Mutations in an antibody Fv against a bacterial HTH hxlR-type domain-containing protein

The binder, an antibody Fv, covered a charged helical face of a bacterial HTH hxlR-type domain-containing protein, along with neighbouring strands and the N-terminal segment. All structures and binding outcomes here were computed, not measured.

Target sequence: MVLDHKLVFTADEVYCPVRATLALLGQKWVPHIIYELIGGKRRFNELATVVGGCNSRTLRDRLRALEELEIVSRRIVETMPPWVEYELTSRGRELAQALSGLEAWGRRYMMPPA

Starting design: VH: QVQLQESGPGLVKPSETLSLTCTVSGFPVFLGSSHWVRQAPGKGLEWLGVIKVTESTNYNTPFTSRLTISVDTSKNQFSLKLSSVTAADTAVYYCARTIFMILQHWGQGTLVTVSS VL: EIVLTQSPDFQSVTPKEKVTITCRASQSVGYDLHWYQQKPDQSPKLLIKHADERMSGIPSRFSGSGSGTDFTLTINSLEAEDAATYYCQQDRYRPFTFGQGTKLEIK

This is the structural model for those sequences.
């Protein structure tokens, strides 16, 4: 399960929204997928290329998880030949905006030494 | 450990409304989609519909005019109401959930008989 | 609506033999095809997701294959406990649909 009970609840068994958010963002490739969708919709194969290093099964699992939380929407564009597009939802764009602070922090502190 | 338990009347009269509740333990109901599936005696599985984290719903075509799925986040429950029932609606009703994945968590099922 | 047609509807099988169940979709569902086992008076149990990914705790004698419209569930060396009804299910398109089921019995 992508959101494990231990990662979502406090030691006192209280649901914690921040822990749930961190558990989601801590899933491999999830922040990368969100980042690559900021610029607009992408087909599955485009996402596989730009995310890089993510096999198709893992990418599919992550996209289904994001779709289930309505962070990403999936649209079937053609049925023959079939292709689907993925795009951030309104709540997905809000999450991406929240992540923008990490970009600024990374550019400041995760640079190669001069 | 996620656990699901259906509850509600096992006998419903024709033309009345079948009403069931699924109690979710071990995980918040609003962090995943919640589904209803039924199985008529001796028959296969039939997906009825889903309520998503935004509370939007999607129902199987034959049920769009009769089916309502709702959620009560304060009780960590989701519910099914099926109006204008007939004998054809006699079935075992399962609640089911997926958080990010396929229908993995299933209740034990509850038989509902539609009879006079 | 995607119709899933399973074959056979019913099979009586000798223990230790290989069993093959097929599922044909009326149009492509990609890899979004899953297999469930249902024993009498029990809820369905997910065996295989995405055509060929065996779930944790499922014996290695179960395997799945296929993509698009043609899928196969294979049980190598059938055990008595495998007597059940097996369903394929797709979730690429709404509504979700199940195959009609394949009932396996032990001879």
């Amino acid at each position: 399960m992508v959101l494990d009970h231990k990662l979502v609840f406090t030691a006192d068994e209280v649901y914690c929204p921040v822990r749930a958010t961190l558990a989601l963002l801590g899933q491999k490739w999830v922040p990368h997928i969100i980042y690559e969708l900021i610029g607009g919709k992408r087909r599955f194969n485009e996402l596989a290329t730009v995310v890089g290093g993510c096999n198709s099964r893992t990418l599919r699992d992550r996209l289904r998880a994001l779709e289930e939380l309505e962070i990403v929407s999936r649209r079937i564009v053609e049925t023959m030949p079939p292709w689907v597009e993925y795009e951030l939802t309104s709540r997905g764009r809000e999450l991406a905006q929240a992540l923008s602070g990490l970009e600024a922090w990374g550019r400041r502190y995760m640079m190669p030494p001069a | 450990q996620v656990q699901l338990q259906e509850s509600g009347p096992g006998l419903v009269k024709p033309s009345e409304t079948l009403s069931l509740t699924c109690t979710v333990s071990g995980f918040p109901v609003f962090l995943g989609s919640s589904h209803w599936v039924r199985q008529a005696p001796g028959k296969g599985l039939e997906w009825l519909g889903v309520i998503k984290v935004t509370e939007s719903t999607n129902y199987n075509t034959p049920f769009t005019s009769r089916l309502t799925i709702s959620v009560d986040t304060s009780k960590n429950q989701f519910s099914l109401k099926l109006s204008s029932v007939t004998a054809a609606d006699t079935a075992v009703y399962y609640c089911a959930r997926t958080i990010f994945m396929i229908l993995q968590h299933w209740g034990q099922g509850t038989l509902v008989t539609v009879s006079s | 609506e995607i119709v899933l047609t399973q074959s056979p509807d019913f099979q009586s099988v000798t223990p230790k033999e290989k069993v093959t169940i097929t599922c044909r979709a009326s149009q492509s569902v990609g890899y979004d095809l899953h297999w469930y086992q249902q024993k009498p008076d029990q809820s369905p149990k997910l065996l295989i997701k995405h055509a060929d990914e065996r779930m944790s705790g499922i014996p290695s004698r179960f395997s799945g294959s296929g993509s698009g419209t043609d899928f196969t569930l294979t049980i190598n060396s059938l055990e008595a406990e495998d007597a059940a009804t097996y369903y394929c299910q797709q979730d690429r398109y709404r509504p979700f649909t199940f195959g009609q089921g394949t009932k396996l019995e032990i001879k």

Binder residues carry HC for the heavy chain or LC for the light chain, and unprefixed residues belong to the target. Numbering runs sequentially along each chain, without an antibody numbering scheme.

1. LC K49H replaced a framework lysine that formed a salt bridge with target D61. The prediction was that, if tested, it should come out far behind the starting design. The histidine variant could not be placed reliably on the target, so there were no contacts to explain the result. The lysine stayed.

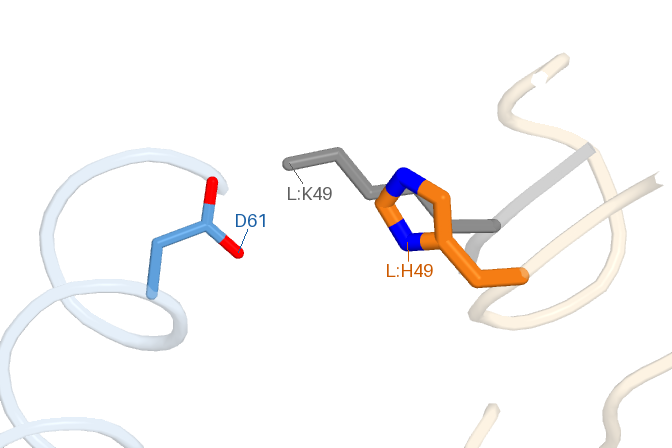
LC K49H beside target D61, with the old side chain gray, the new one orange and the target blue, as in all the close-ups. Dashes in these pictures mark polar contacts in a single prediction; only those that persist from model to model count as bonds in the text.

2. HC T54R changed a CDR-H2 threonine that lay against E70 and hydrogen-bonded to it through both backbone and side chain. What this did to predicted binding was weaken it greatly, and the threonine was kept. No dependable pose emerged. Arginine might seem a natural partner for glutamate, but it may have been too long for such a close fit.

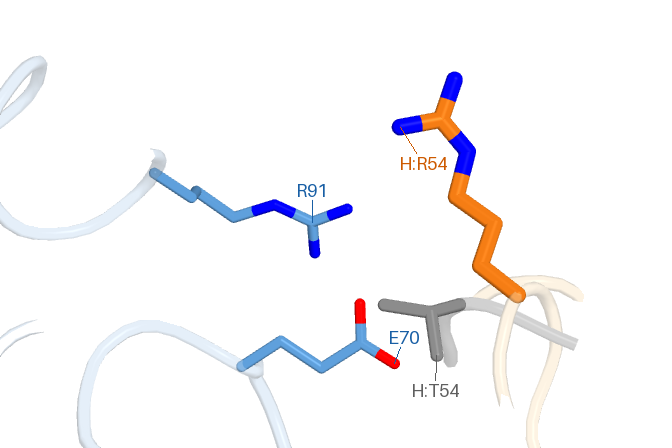
HC T54R with target E70 and R91.

3. LC R92Y replaced a CDR-L3 arginine that made a backbone hydrogen bond to R74 while holding a like charge near it. With this mutation, the binder ended up with far better predicted binding, and became the best design so far. Tyrosine kept the hydrogen bond and rested on I76 and V84, while LC D91 gained a backbone hydrogen bond to R64. Covering the hydrophobic strand residues probably helped, perhaps along with relief of the repulsion.

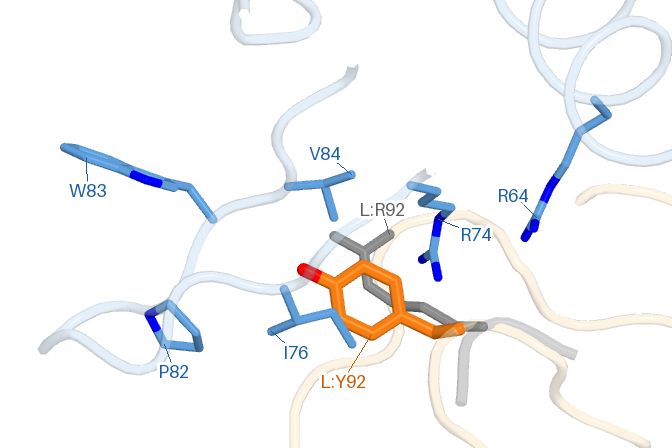
LC R92Y with target R64, R74, I76, P82, W83 and V84.

4. LC Y31D changed a CDR-L1 tyrosine that leaned on R60. After the mutation, the binder showed a predicted gain in affinity over the best design so far, and the aspartate was carried forward. It formed a salt bridge with R60, which likely suited the arginine better than a ring did. LC H50 gained a hydrogen bond to R60, and HC F100 a backbone one to R64. The LC K49 bridge to D61 and the LC D91 backbone bond to R64 disappeared, so neither seemed indispensable.

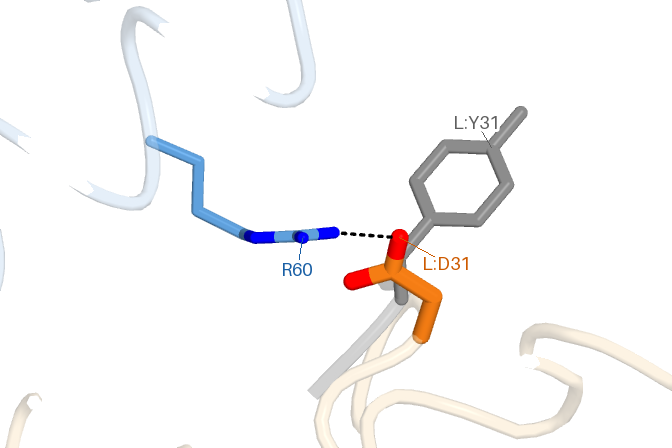
LC Y31D with target R60.

5. HC T54W put tryptophan in place of the threonine hydrogen-bonded to E70. Set against the best design so far, the variant was computed to be far inferior and was dropped. The indole lay against R91, and the position's bonds to E70 were gone, as was a hydrogen bond from HC S33 to E68. A new bond from HC S56 to E70 apparently could not compensate. Both this and the arginine result suggested a site for a small polar residue.

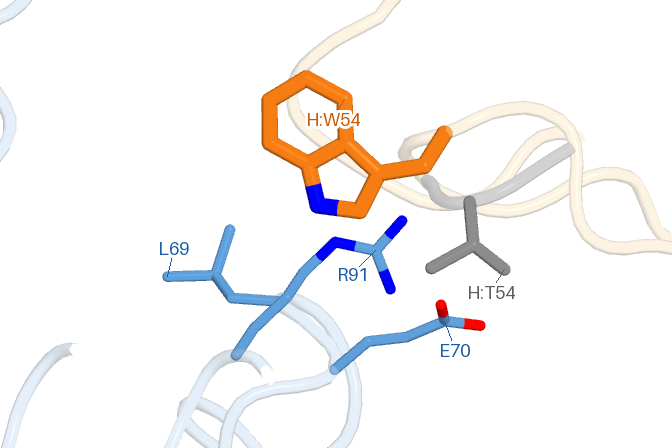
HC T54W with target L69, E70 and R91.

6. HC Q104F altered a CDR-H3 glutamine with no persistent target contact. The predicted outcome, compared with the best design so far, was a wash, so glutamine remained. Phenylalanine did not engage the target either, which probably explained the indifference. Elsewhere HC F27 reached D4 and LC K49 regained its bridge to D61, without evident benefit.

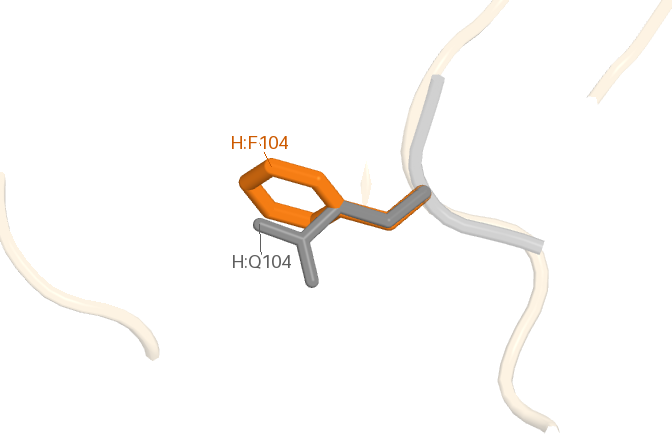
HC Q104F, with no target residue close enough to be drawn.

7. LC Y92D removed the tyrosine that covered I76 and V84 and made a backbone hydrogen bond to R74. If tested, it was expected to fall far behind the best design so far, and tyrosine was retained. Aspartate kept the backbone bond and added a salt bridge to R74, but the hydrophobic packing vanished, as did the LC R94 bridge to E67. Since tyrosine beat residues of either charge, packing seemed to matter most here.

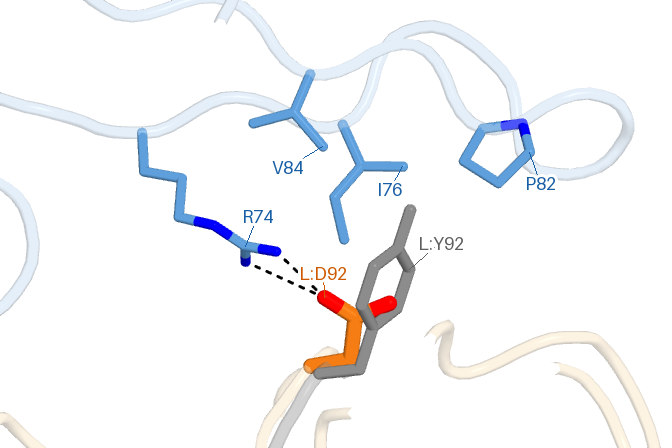
LC Y92D with target R74, I76, P82 and V84.

8. LC D32L exchanged a CDR-L1 aspartate, salt-bridged to R64, for a nonpolar residue of similar shape. Its effect on modelled binding was to leave it about as it was, and it was not adopted. Leucine settled against R64, and LC H50 switched from packing against that arginine to hydrogen-bonding with it. Together these may have offset the missing bridge.

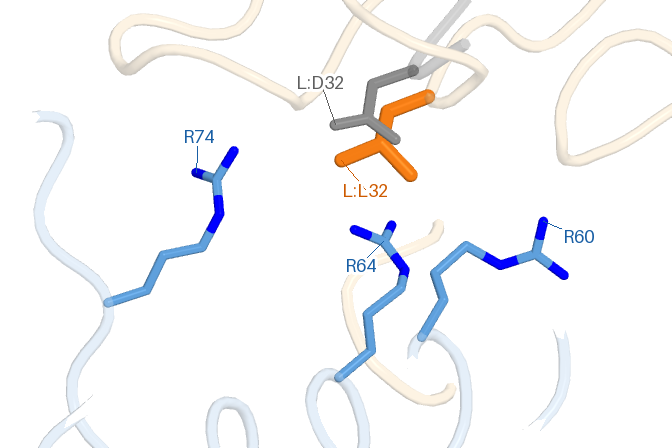
LC D32L with target R60, R64 and R74.

9. HC T98F replaced a CDR-H3 threonine that hydrogen-bonded to E68. Here the binder ended up binding far worse in the prediction, so the threonine stayed. The ring touched E68 but could not supply the hydrogen bond. Nearby, HC F100 lost its D61 contact and its backbone bond to R64, and HC I99 lost touch with M1, suggesting that the added bulk had displaced the loop.

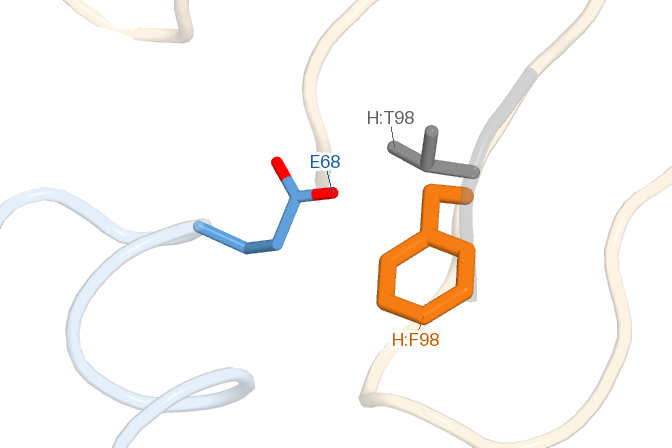
HC T98F with target E68.

10. LC Y93F took the hydroxyl off a CDR-L3 tyrosine that rested on I76. Afterwards, predicted affinity was on a par with the best design so far, which kept its tyrosine. Phenylalanine still met I76 and also reached T79. The ring therefore seemed sufficient for this contact, with little owed to the hydroxyl.

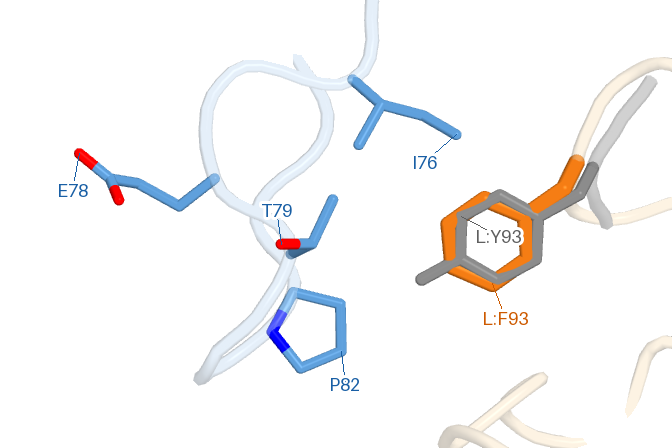
LC Y93F with target I76, E78, T79 and P82.

11. HC F30T shortened a CDR-H1 side chain that lay against Y15. Compared with the best design so far, its computed binding was far inferior, and it was set aside. Threonine made no lasting target contact, while HC F27 came away from L3 and HC P28 from F9. The phenylalanine probably helped seat this whole hydrophobic stretch on the target's N-terminal region.

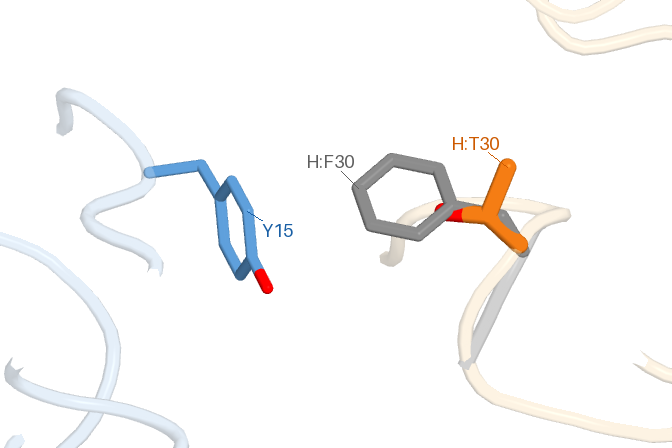
HC F30T with target Y15.

12. HC I102W enlarged a CDR-H3 isoleucine that only grazed R64. The predicted outcome, relative to the best design so far, was a large loss, and isoleucine was kept. Tryptophan merely brushed D61, while HC F100 lost its packing against D61 and its backbone hydrogen bonds to R64 and E68. Despite its slight direct contact, the position apparently had no room for an indole without disturbing the loop.

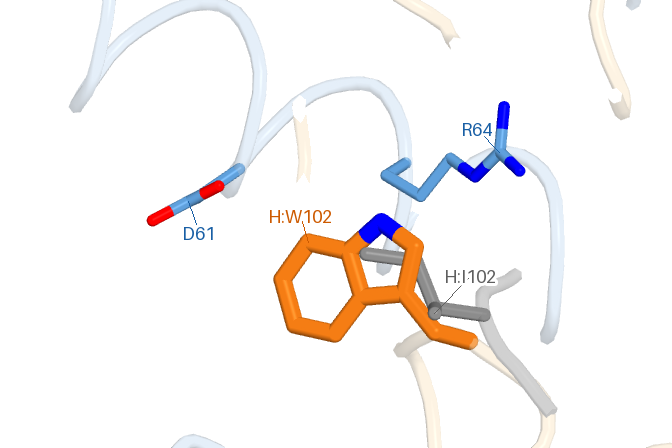
HC I102W with target D61 and R64.

13. HC T98K put a positive charge where threonine hydrogen-bonded to E68. In a test, it was expected to finish far behind the best design so far, and it went no further. Lysine did pack against E68 and form a salt bridge, but HC F100 lost its backbone bonds to R64 and E68 and picked up M1, L3 and L69. As with phenylalanine here, a larger side chain seemed to shift the loop, at a cost that complementary charge could not repay.

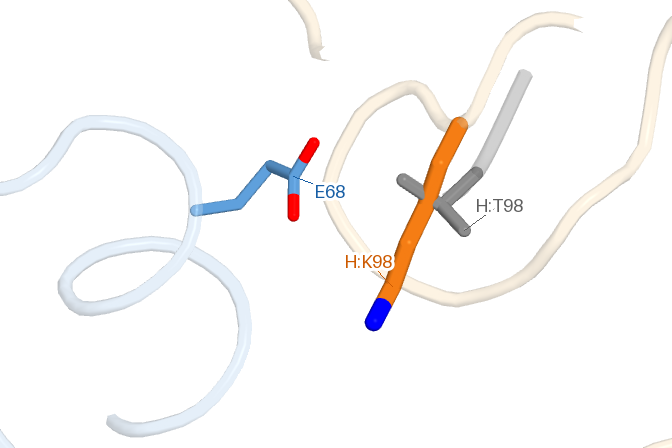
HC T98K with target E68.

14. HC F100E replaced a CDR-H3 phenylalanine that touched V2, D61 and A65 and made backbone hydrogen bonds to R64 and E68. What the mutation did to predicted binding was strengthen it, and it joined the best design so far. Glutamate kept both bonds, gave up V2 and lay along D61, R64 and A65. LC E53 lost its packing against R57. The nearby positive charge of R64 may have outweighed repulsion from D61, but no new salt bridge appeared, and the contacts did not fully explain the gain.

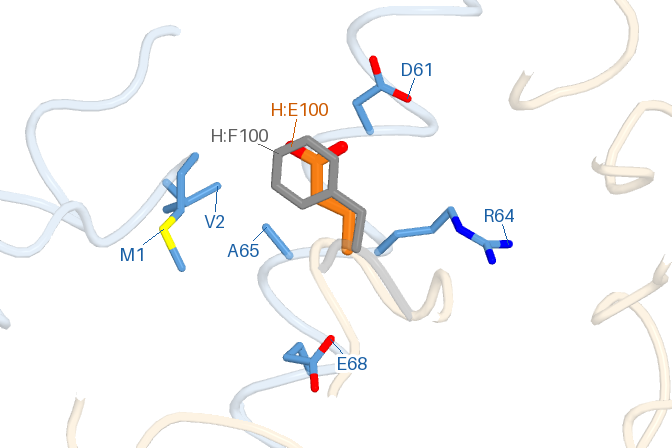
HC F100E with target M1, V2, D61, R64, A65 and E68.

15. HC V53F enlarged a CDR-H2 valine nestled against L69 and E70. As for this variant, it ended up with worse predicted binding than the best design so far, so valine remained. Phenylalanine kept L69 but traded E70 for R91, and HC E100 lost its packing against R64. The compact valine probably fitted this target loop more closely.

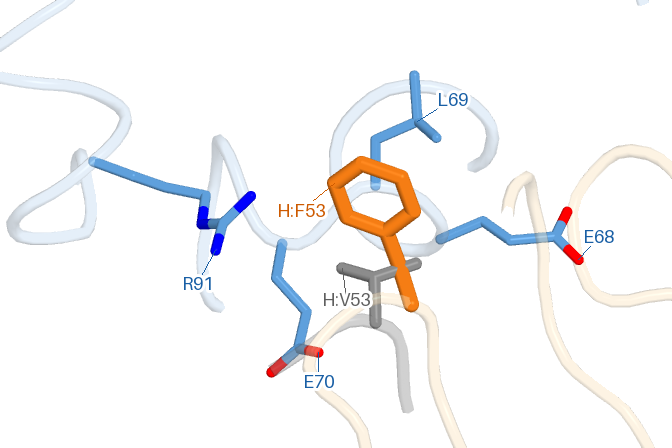
HC V53F with target E68, L69, E70 and R91.

16. HC K52R conserved the charge of a CDR-H2 lysine that lay alongside E70. After the swap, the binder showed roughly the same computed affinity as the best design so far, and lysine was retained. Arginine kept the packing, adding a salt bridge to E70 and a hydrogen bond to the backbone of E67. The cost of desolvating and ordering these groups may have cancelled their benefit.

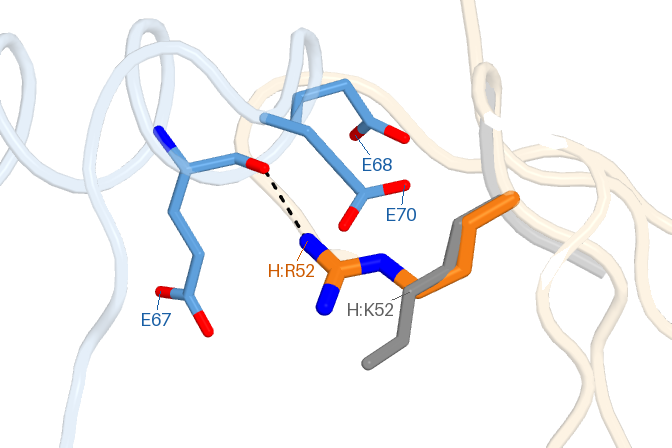
HC K52R with target E67, E68 and E70.

17. LC R94H changed a CDR-L3 arginine that formed a salt bridge with E67 but sat near the like charge of R74. Set against the best design so far, the variant was practically indistinguishable in predicted binding and was not taken up. Histidine had no stable target contact, so an attraction and a repulsion went together, plausibly cancelling. Among other shifts, LC D32 gained a bridge to R74, and a backbone bond to R64 was lost at HC E100 and gained at LC D91.

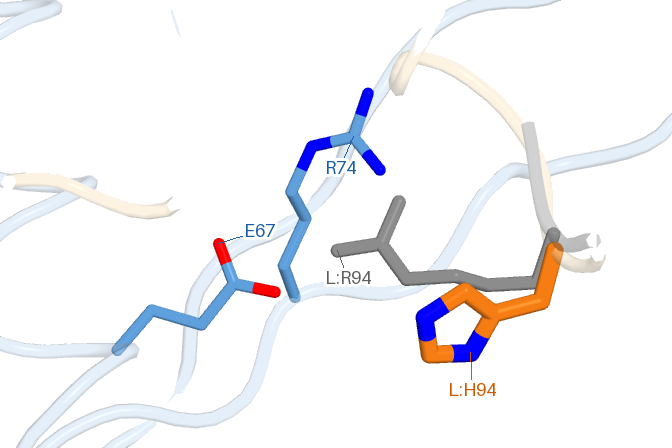
LC R94H with target E67 and R74.

The best design overall was LC R92Y + LC Y31D + HC F100E. It was predicted to bind far better than the start, with a confidently modelled interface.

Final design: VH: QVQLQESGPGLVKPSETLSLTCTVSGFPVFLGSSHWVRQAPGKGLEWLGVIKVTESTNYNTPFTSRLTISVDTSKNQFSLKLSSVTAADTAVYYCARTIEMILQHWGQGTLVTVSS VL: EIVLTQSPDFQSVTPKEKVTITCRASQSVGDDLHWYQQKPDQSPKLLIKHADERMSGIPSRFSGSGSGTDFTLTINSLEAEDAATYYCQQDYYRPFTFGQGTKLEIK

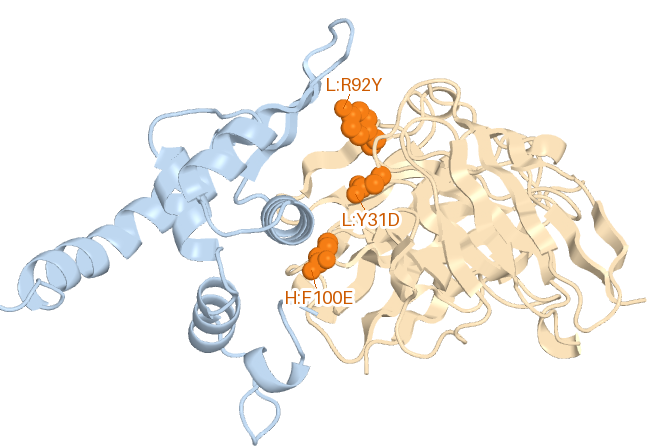
The whole final complex, with the target pale blue, the binder pale orange and the side chains that differ from the start as orange spheres.

Against this target, the predictions favored acidic side chains facing the helical arginines: LC D31 at R60, LC D52 and LC E53 at R57, and LC D32, LC D91 and HC E100 around R64, although leucine served about equally at LC 32. On either side they favored aromatic packing, with LC Y92 over I76 and V84 and HC F30 against Y15. Either tyrosine or phenylalanine suited LC 93.

Around E68, L69 and E70, the predictions favored compact residues: hydrogen-bonding threonines at HC 54 and HC 98, and valine at HC 53. They also favored keeping LC K49 over histidine and preserving the CDR-H3 backbone bond to E68. The changes to avoid were extra bulk at HC 53, HC 54, HC 98 or HC 102, and removal of the rings at HC 30 or LC 92. A new salt bridge was a poor predicted trade when it came at the cost of hydrophobic packing on the strands or the seating of CDR-H3.